# Nanobody replacements against RaiA

The target is the ribosome-associated translation inhibitor RaiA from Sphingobacteriales bacterium UPWRP_1.

Target sequence: MKITIQSVQFTAAQPLLDFVERKVSKLGLYFDRITDAEVYLTLDNKSSHIKDKVAKIKLNLPGEQMIATETNKVFEEAVDAAVESLKKQIERYKDKIRQQ

Starting nanobody, numbered sequentially along the chain: QVQLVESGGGSVQAGGSLRLSCAASGQTSSINFMGWFRQAPGKEREGVAALFIKDGSYYYADSVKGRFTVSLDNAKNTVYLQMNSLKPEDTALYYCAALLLEKETPGKVVLDYYWGQGTQVTVSA

In silico complex, binder last:
């Protein structure tokens, strides 16, 4: 699994990058059909100053794509929420292929 | 680049124990985590256990919690998997894996996995 982390129009501090890497690499341990994970960290100028940190995580699988986008007051919380959403999508996908 | 060499596989009876080793060589300073995956015949490869080098946190699959323990020897860049109370369901080819930093530029970080050749574990009833 290849992991790409992009911070758009800002430079992410190393502790944030380490956090994202750890959370996303655990998805690969959880589900090894993921070929790529793309993480986009952005600041949303349209929201209130409190919740302006956006995390978008896109997972690519053979013939499938899963996306979660979450917003929070800190990137770590947005990333956590996006990962939890993707875990649920992975479980639905696993149930689907097991019934085939 | 990094090279991963597994050892310690073999055959045991159910309830037995085995210890796997994975020695890393090469650009080991770029390793962000090391861990173990396994693949049984006709099944998808699954993550078993991992150690995150930077913060020392662990991952264990639910199927192995309480039975398997991952540990690291920093001096030898070697990760171990202690497998206790083995079951026939644990029969698989076990792979060592490491996640390395491939590229870092302002605003973009790319990481990728490196894999060992695998070591066979067979647990008979």

All structures here are computed, and every binding outcome is a prediction drawn from a modeled interface rather than a measurement.

## Design 1: L99→F

Replacing L99 with phenylalanine in the binder's CDR3 is predicted to destabilize the complex. The leucine lies between target I3, on a strand, and E21, on a helix. Phenylalanine keeps I3 but trades E21 for S25, while binder Y59 gains a hydrogen bond to the backbone of target L29. A rigid ring may fit poorly between strand and helix. The starting design remains the reference, the best so far and the basis for the next replacement.

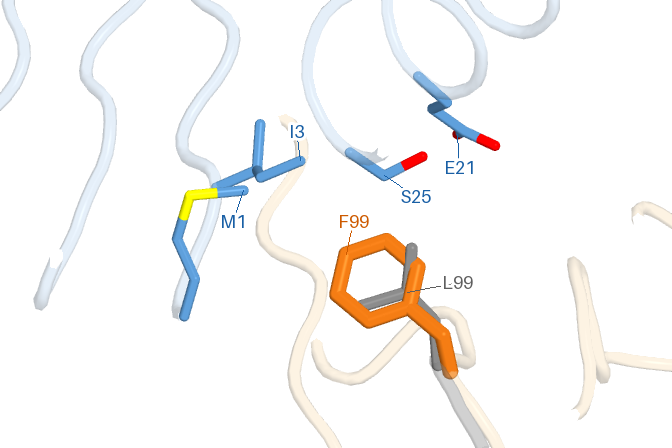
L99→F near target M1, I3, E21 and S25, with the old side chain gray, the new one orange and target residues blue. Dashes in these pictures mark polar contacts in a single prediction; the description keeps to bonds found in a majority of the models.

## Design 2: V109→S

With V109→S in CDR3, the binder is about as likely to bind, by the model. The small, polar serine loses valine's hydrophobic contact with target L17 but keeps the backbone hydrogen bond to target I5. The main chain may matter more than the side chain here. The reference keeps V109.

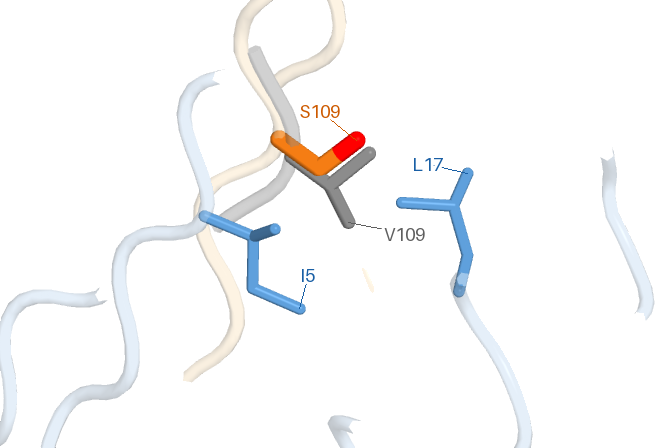
V109→S with target I5 and L17.

## Design 3: Y113→A

Y113→A, also in CDR3, is expected neither to help nor to hurt. Alanine still touches target M1 and adds a backbone hydrogen bond to it, while binder R45 loses its backbone hydrogen bond to target D32. Either the tyrosine ring contributes little or the changes offset each other. The reference is unchanged.

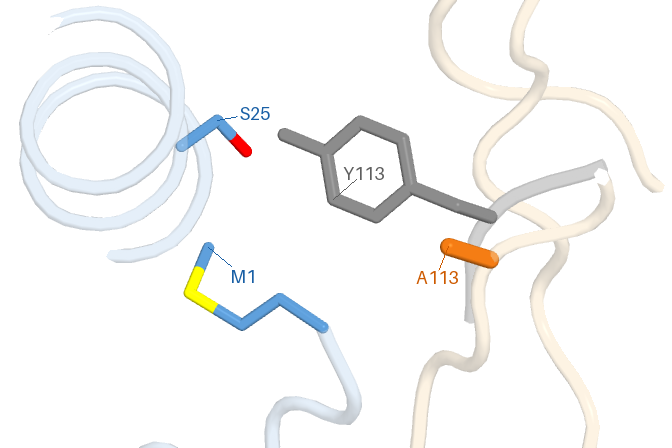
Y113→A with target M1 and S25.

## Design 4: L111→F

The design carrying L111→F in CDR3 is expected to be a stronger binder. Like leucine, phenylalanine pairs its backbone with target I3 and rests against I3 and E21. The larger ring plausibly fills this space between strand and helix more completely.

Elsewhere, binder V109 gains contact with target I5, and binder K54 loses its packing against target D18. Binder R45 exchanges a backbone hydrogen bond for packing against target D32, and binder E44 no longer sits close to that like charge. These shifts may also contribute. This design becomes the reference.

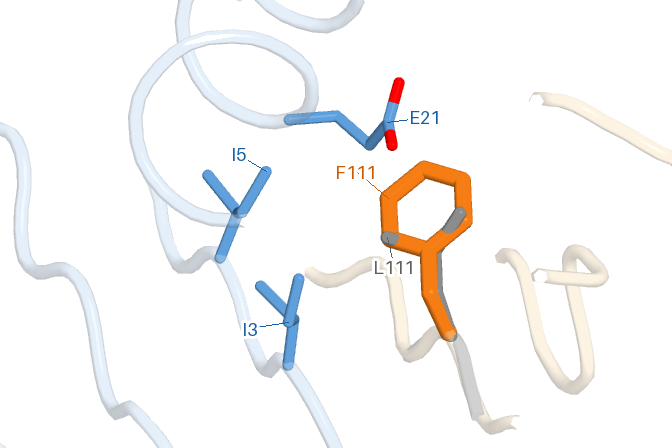
L111→F with target I3, I5 and E21.

## Design 5: G107→N

The CDR3 replacement G107→N leaves predicted binding about the same. Asparagine preserves glycine's backbone pairing with target S7, and its amide adds hydrogen bonds to the backbone of target S7 and F10. Binder L99 gains contact with target I3, but binder K108 loses target Q6. New hydrogen bonds often bring little net gain because they replace bonds to water, which may be the case here. G107 stays.

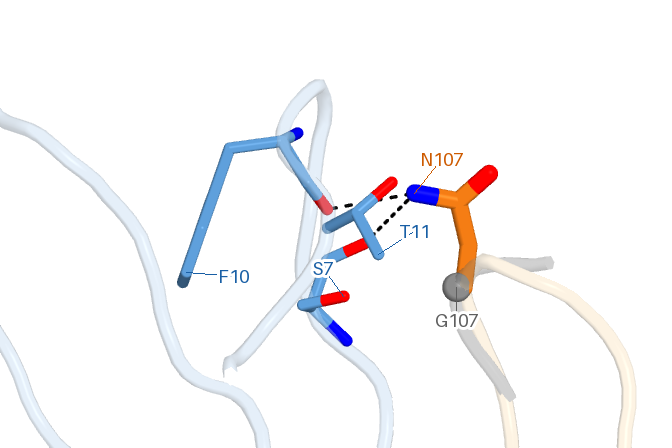
G107→N with target S7, F10 and T11.

## Design 6: F33→M

Changing F33 to methionine in the binder's CDR1 is predicted to stabilize the complex. Phenylalanine sits against target S25, whereas methionine only grazes target E21, and binder F52 also loses its contact with S25. The contacts do not explain the gain, although a flexible side chain might be easier to accommodate beside the helix. M33 joins F111 in the reference.

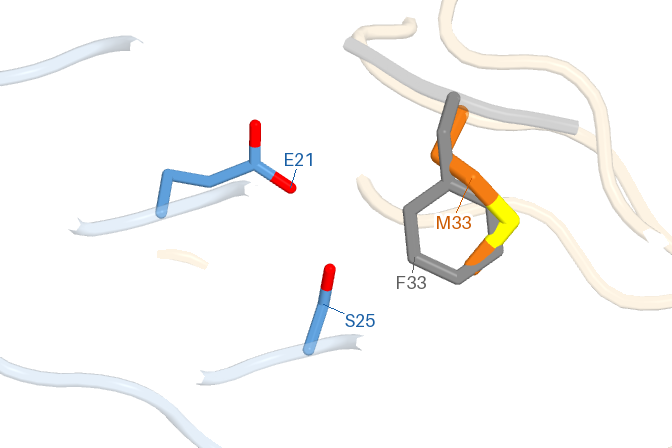
F33→M with target E21 and S25.

## Design 7: G107→N alongside M33

On this reference, G107→N makes the binder no more or less likely to bind, by the model. Asparagine again adds hydrogen bonds to target S7 and F10, with binder L99 gaining target I3 and binder K108 losing target Q6. The change in CDR1 seems to have little bearing on this trade, and the glycine is kept.

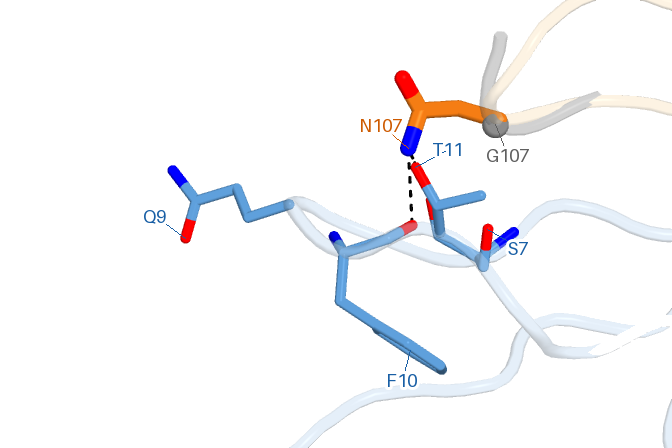
G107→N with target S7, Q9, F10 and T11.

## Design 8: D55→N

D55→N in CDR2 is expected to make little difference. The aspartate forms a salt bridge with R22 on the target helix. Asparagine, similar in shape but neutral, stays against R22 without the charge pairing. Surface salt bridges are often weakened by water, and this one appears dispensable. The reference retains D55.

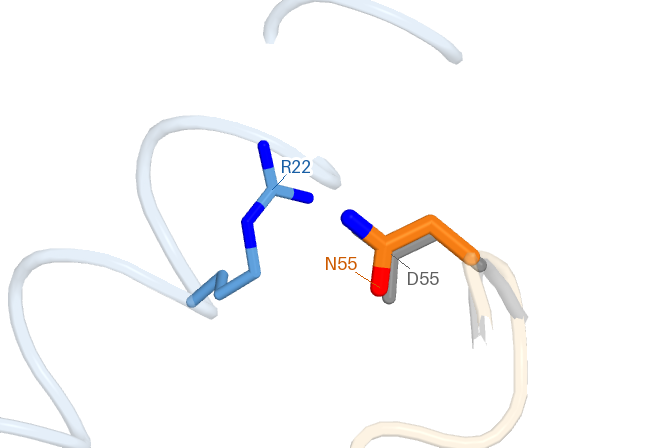
D55→N with target R22.

## Design 9: Y59→W

The Y59→W design, altered in CDR2, is expected to bind about as well as the reference. Tryptophan keeps tyrosine's contact with target L29 and extends to target K26. Either ring can cover the hydrophobic leucine, and reaching the flexible lysine apparently adds little. The replacement is not carried forward.

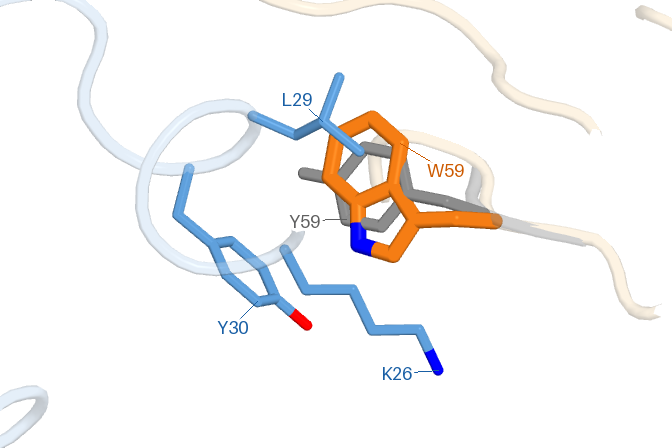
Y59→W with target K26, L29 and Y30.

## Design 10: L99→Y

With L99→Y, the binder is much less likely to bind, by the model. In this reference, leucine touches only target E21. Tyrosine also reaches target I3 and S25 and hydrogen bonds to the backbone of target M1, while binder Y59 gains a bond to the backbone of target L29.

The losses appear in the binder's framework. F37 and R45 stop packing against target D32, the R45 salt bridge to it breaks, and binder E44 sits near its negative charge. Taken with L99→F, this suggests that a ring at position 99 shifts how the binder seats, so more local contacts can accompany a poorer fit overall. L99 stays.

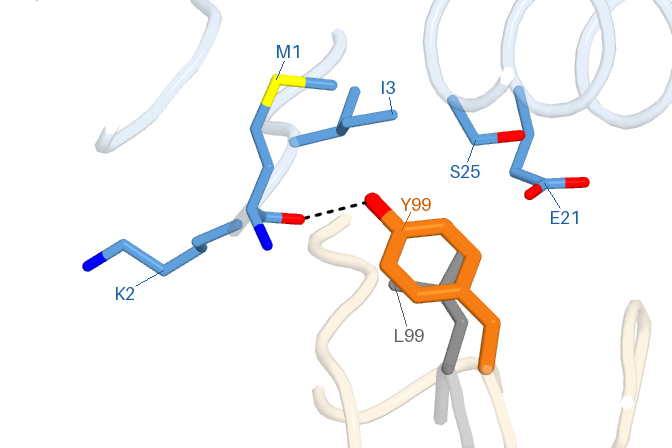
L99→Y with target M1, K2, I3, E21 and S25.

## Design 11: Y113→M

Methionine in place of the binder's Y113 is expected to help. Both side chains lie against target M1, and the visible difference is that binder F52 regains contact with target S25. Since alanine made no difference on the starting design, simply removing the ring is probably not the whole explanation. Methionine may offer useful nonpolar length while bending to fit the target's N-terminal residue. The reference now carries M33, F111 and M113.

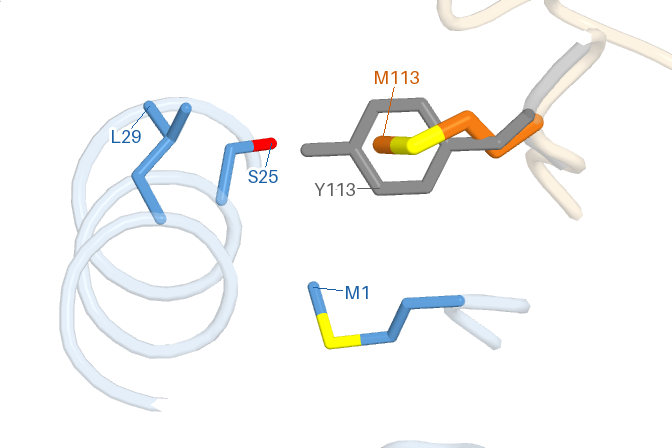
Y113→M with target M1, S25 and L29.

## Design 12: D55→N alongside M113

Applied to this reference, D55→N is predicted to leave the complex about as stable. The salt bridge to target R22 again disappears while the packing remains, and binder K54 also loses its packing against target D18. This supports the inference that the charge at binder position 55 contributes little. The reference is unchanged.

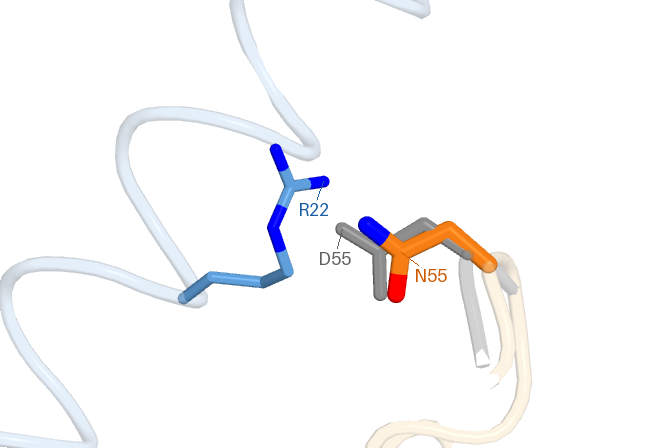
D55→N beside target R22.

## Design 13: G107→N alongside M113

G107→N is expected to be neutral here too. The added hydrogen bonds to target S7 and F10 return, joined by one from the backbone of binder P106 to target T11. Binder K108 again loses target Q6. In each setting, extra polar contacts at this end of the strand bring no predicted benefit, so G107 remains.

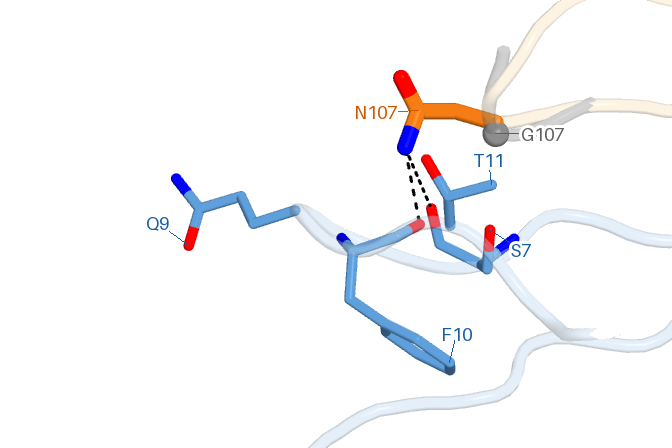
G107→N beside target S7, Q9, F10 and T11.

## Design 14: M34→L

For M34→L in the binder's CDR1, the model finds an essentially unchanged likelihood of binding. Neither side chain makes steady contact with the target, and exchanging similarly sized hydrophobic residues probably leaves the binding surface intact. The reference keeps M34.

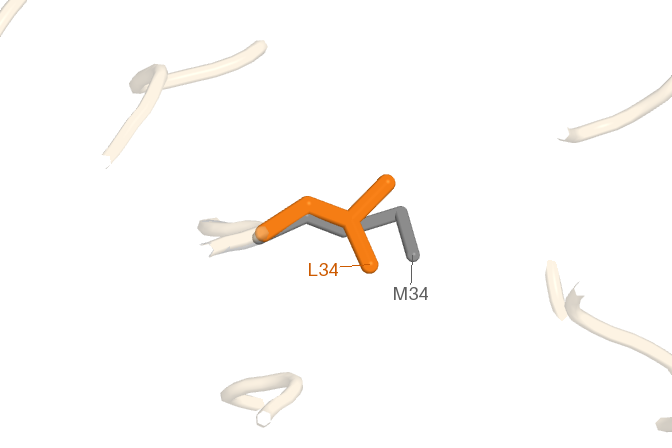
M34→L, with no target residue close enough to be drawn.

## Design 15: M113→W

The M113→W design is expected to be a weaker binder. Tryptophan keeps methionine's contact with target M1, adds a hydrogen bond to its backbone and reaches target L29, so lost contacts cannot account for the result. With alanine matching tyrosine and methionine surpassing it, the site seems to favor a flexible side chain of moderate size over a bulky ring. M113 is retained.

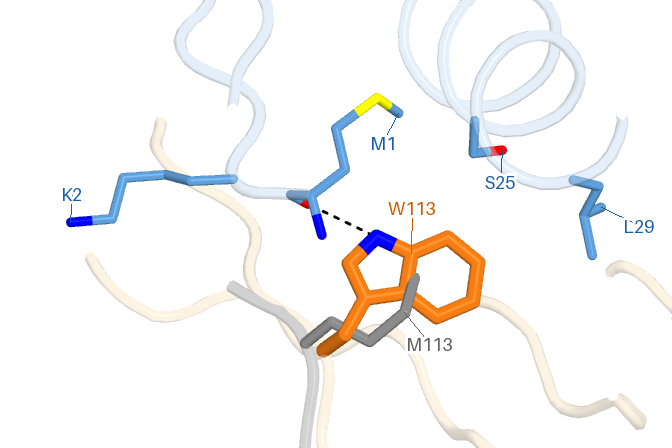
M113→W with target M1, K2, S25 and L29.

## Design 16: E102→L

Replacing E102 with leucine in CDR3 is predicted neither to stabilize nor to destabilize the complex. The change from charged to hydrophobic is substantial, but neither residue steadily touches the target, which likely explains the indifference. E102 stays in the reference.

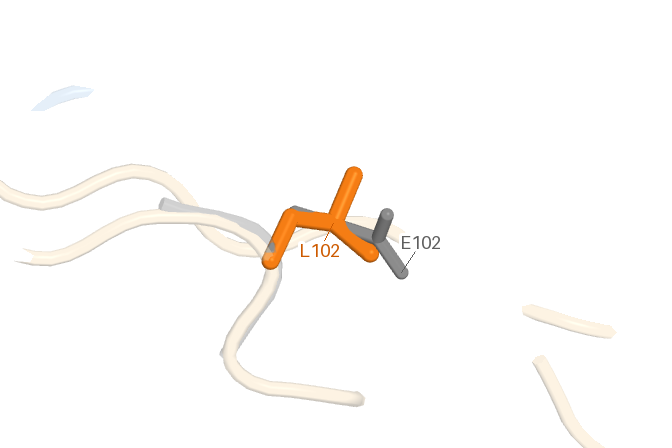
E102→L, with no target residue near enough to be shown.

## Design 17: L99→I

L99→I gives a binder of about the same expected strength. Isoleucine keeps leucine's contact with target E21 but loses target I3. Binder F111 shifts from target I3 to I5, which binder V109 stops packing against. Binder N32 gains hydrogen bonds to target D18 and E21, while binder K54 loses its salt bridge to D18. Unlike the aromatic replacements, a side chain of leucine's size seems to allow rearrangement without net cost. The reference keeps L99.

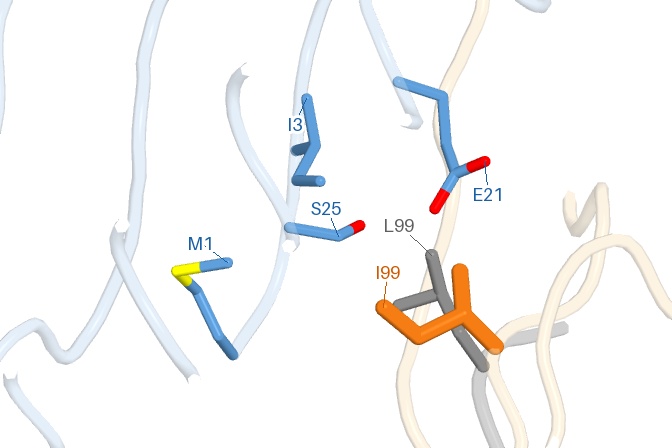
L99→I with target M1, I3, E21 and S25.

## Design 18: F111→Y

Adding a hydroxyl through F111→Y is expected to have little effect. Tyrosine keeps the backbone pairing with target I3 and the side-chain contacts with target I3 and E21, and its hydroxyl finds no hydrogen-bond partner on the target. The ring common to both residues is probably what improves on leucine. F111 remains.

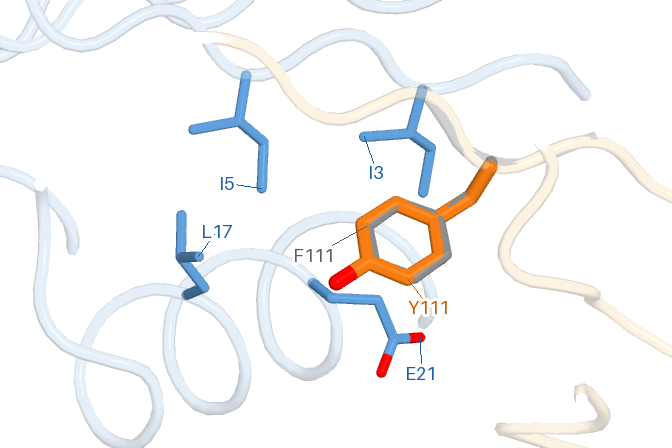
F111→Y with target I3, I5, L17 and E21.

## Design 19: F52→V

F52→V in CDR2 is predicted to destabilize the complex greatly. Phenylalanine spreads across R22, S25 and K26 on the target helix, whereas the short valine merely brushes R22. Binder M33 picks up target S25 and binder V110 picks up target T4, but binder V109 loses its packing against target I5, and binder E44 sits near the like-charged target D32. Arginine and lysine have nonpolar stems on which a ring can lie, and losing that coverage is the likeliest cause. F52 is kept.

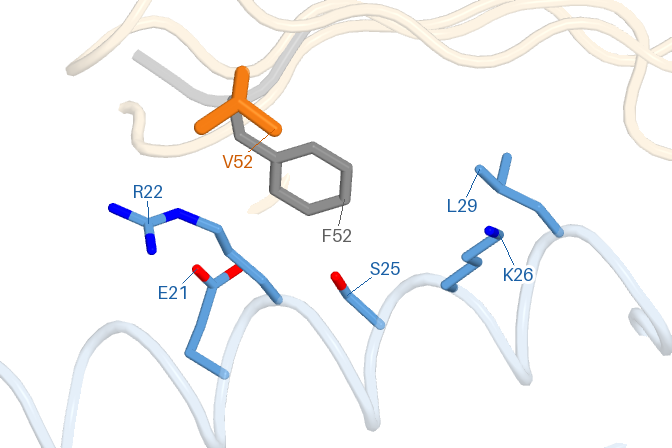
F52→V with target E21, R22, S25, K26 and L29.

## The final design

The best design overall combines F33→M, L111→F and Y113→M. It is expected to be a much stronger binder than the starting nanobody, and its interface is predicted with confidence.

Final sequence: QVQLVESGGGSVQAGGSLRLSCAASGQTSSINMMGWFRQAPGKEREGVAALFIKDGSYYYADSVKGRFTVSLDNAKNTVYLQMNSLKPEDTALYYCAALLLEKETPGKVVFDMYWGQGTQVTVSA

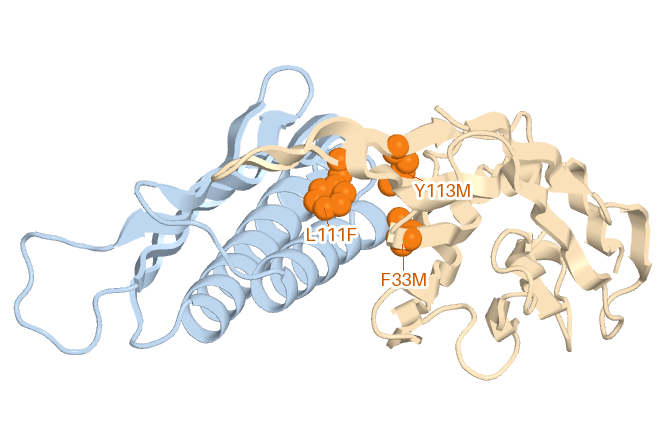
The final complex, with the target pale blue, the binder pale orange and side chains that differ from the start as orange spheres.

## What this target wants from a binder

The predictions favor a CDR3 that runs along the target's N-terminal strand, with binder positions 107, 109 and 111 pairing their backbones with target S7, I5 and I3. Position 111 does best with an aromatic ring, F or Y, against target I3 and E21. Position 99 touches the same residues but favors the aliphatic L or I. At position 113, beside target M1, flexible methionine is preferred.

Along the target helix, the predictions favor the broad ring of binder F52 over R22, S25 and K26, and methionine rather than phenylalanine at binder position 33. Binder Y59, for which tryptophan serves equally, covers target L29 together with binder F37 and A50. Binder R45 and E44 form salt bridges with target D32 and R33, although the framework positions are untested.

The replacements to avoid, by the model, are aromatic rings at binder position 99, tryptophan at 113 and a short side chain such as valine at 52. Extra hydrogen bonds at 107 and the charge at 55 count for little. Overall, the predictions favor side chains whose size and shape suit each site over those that simply add contacts.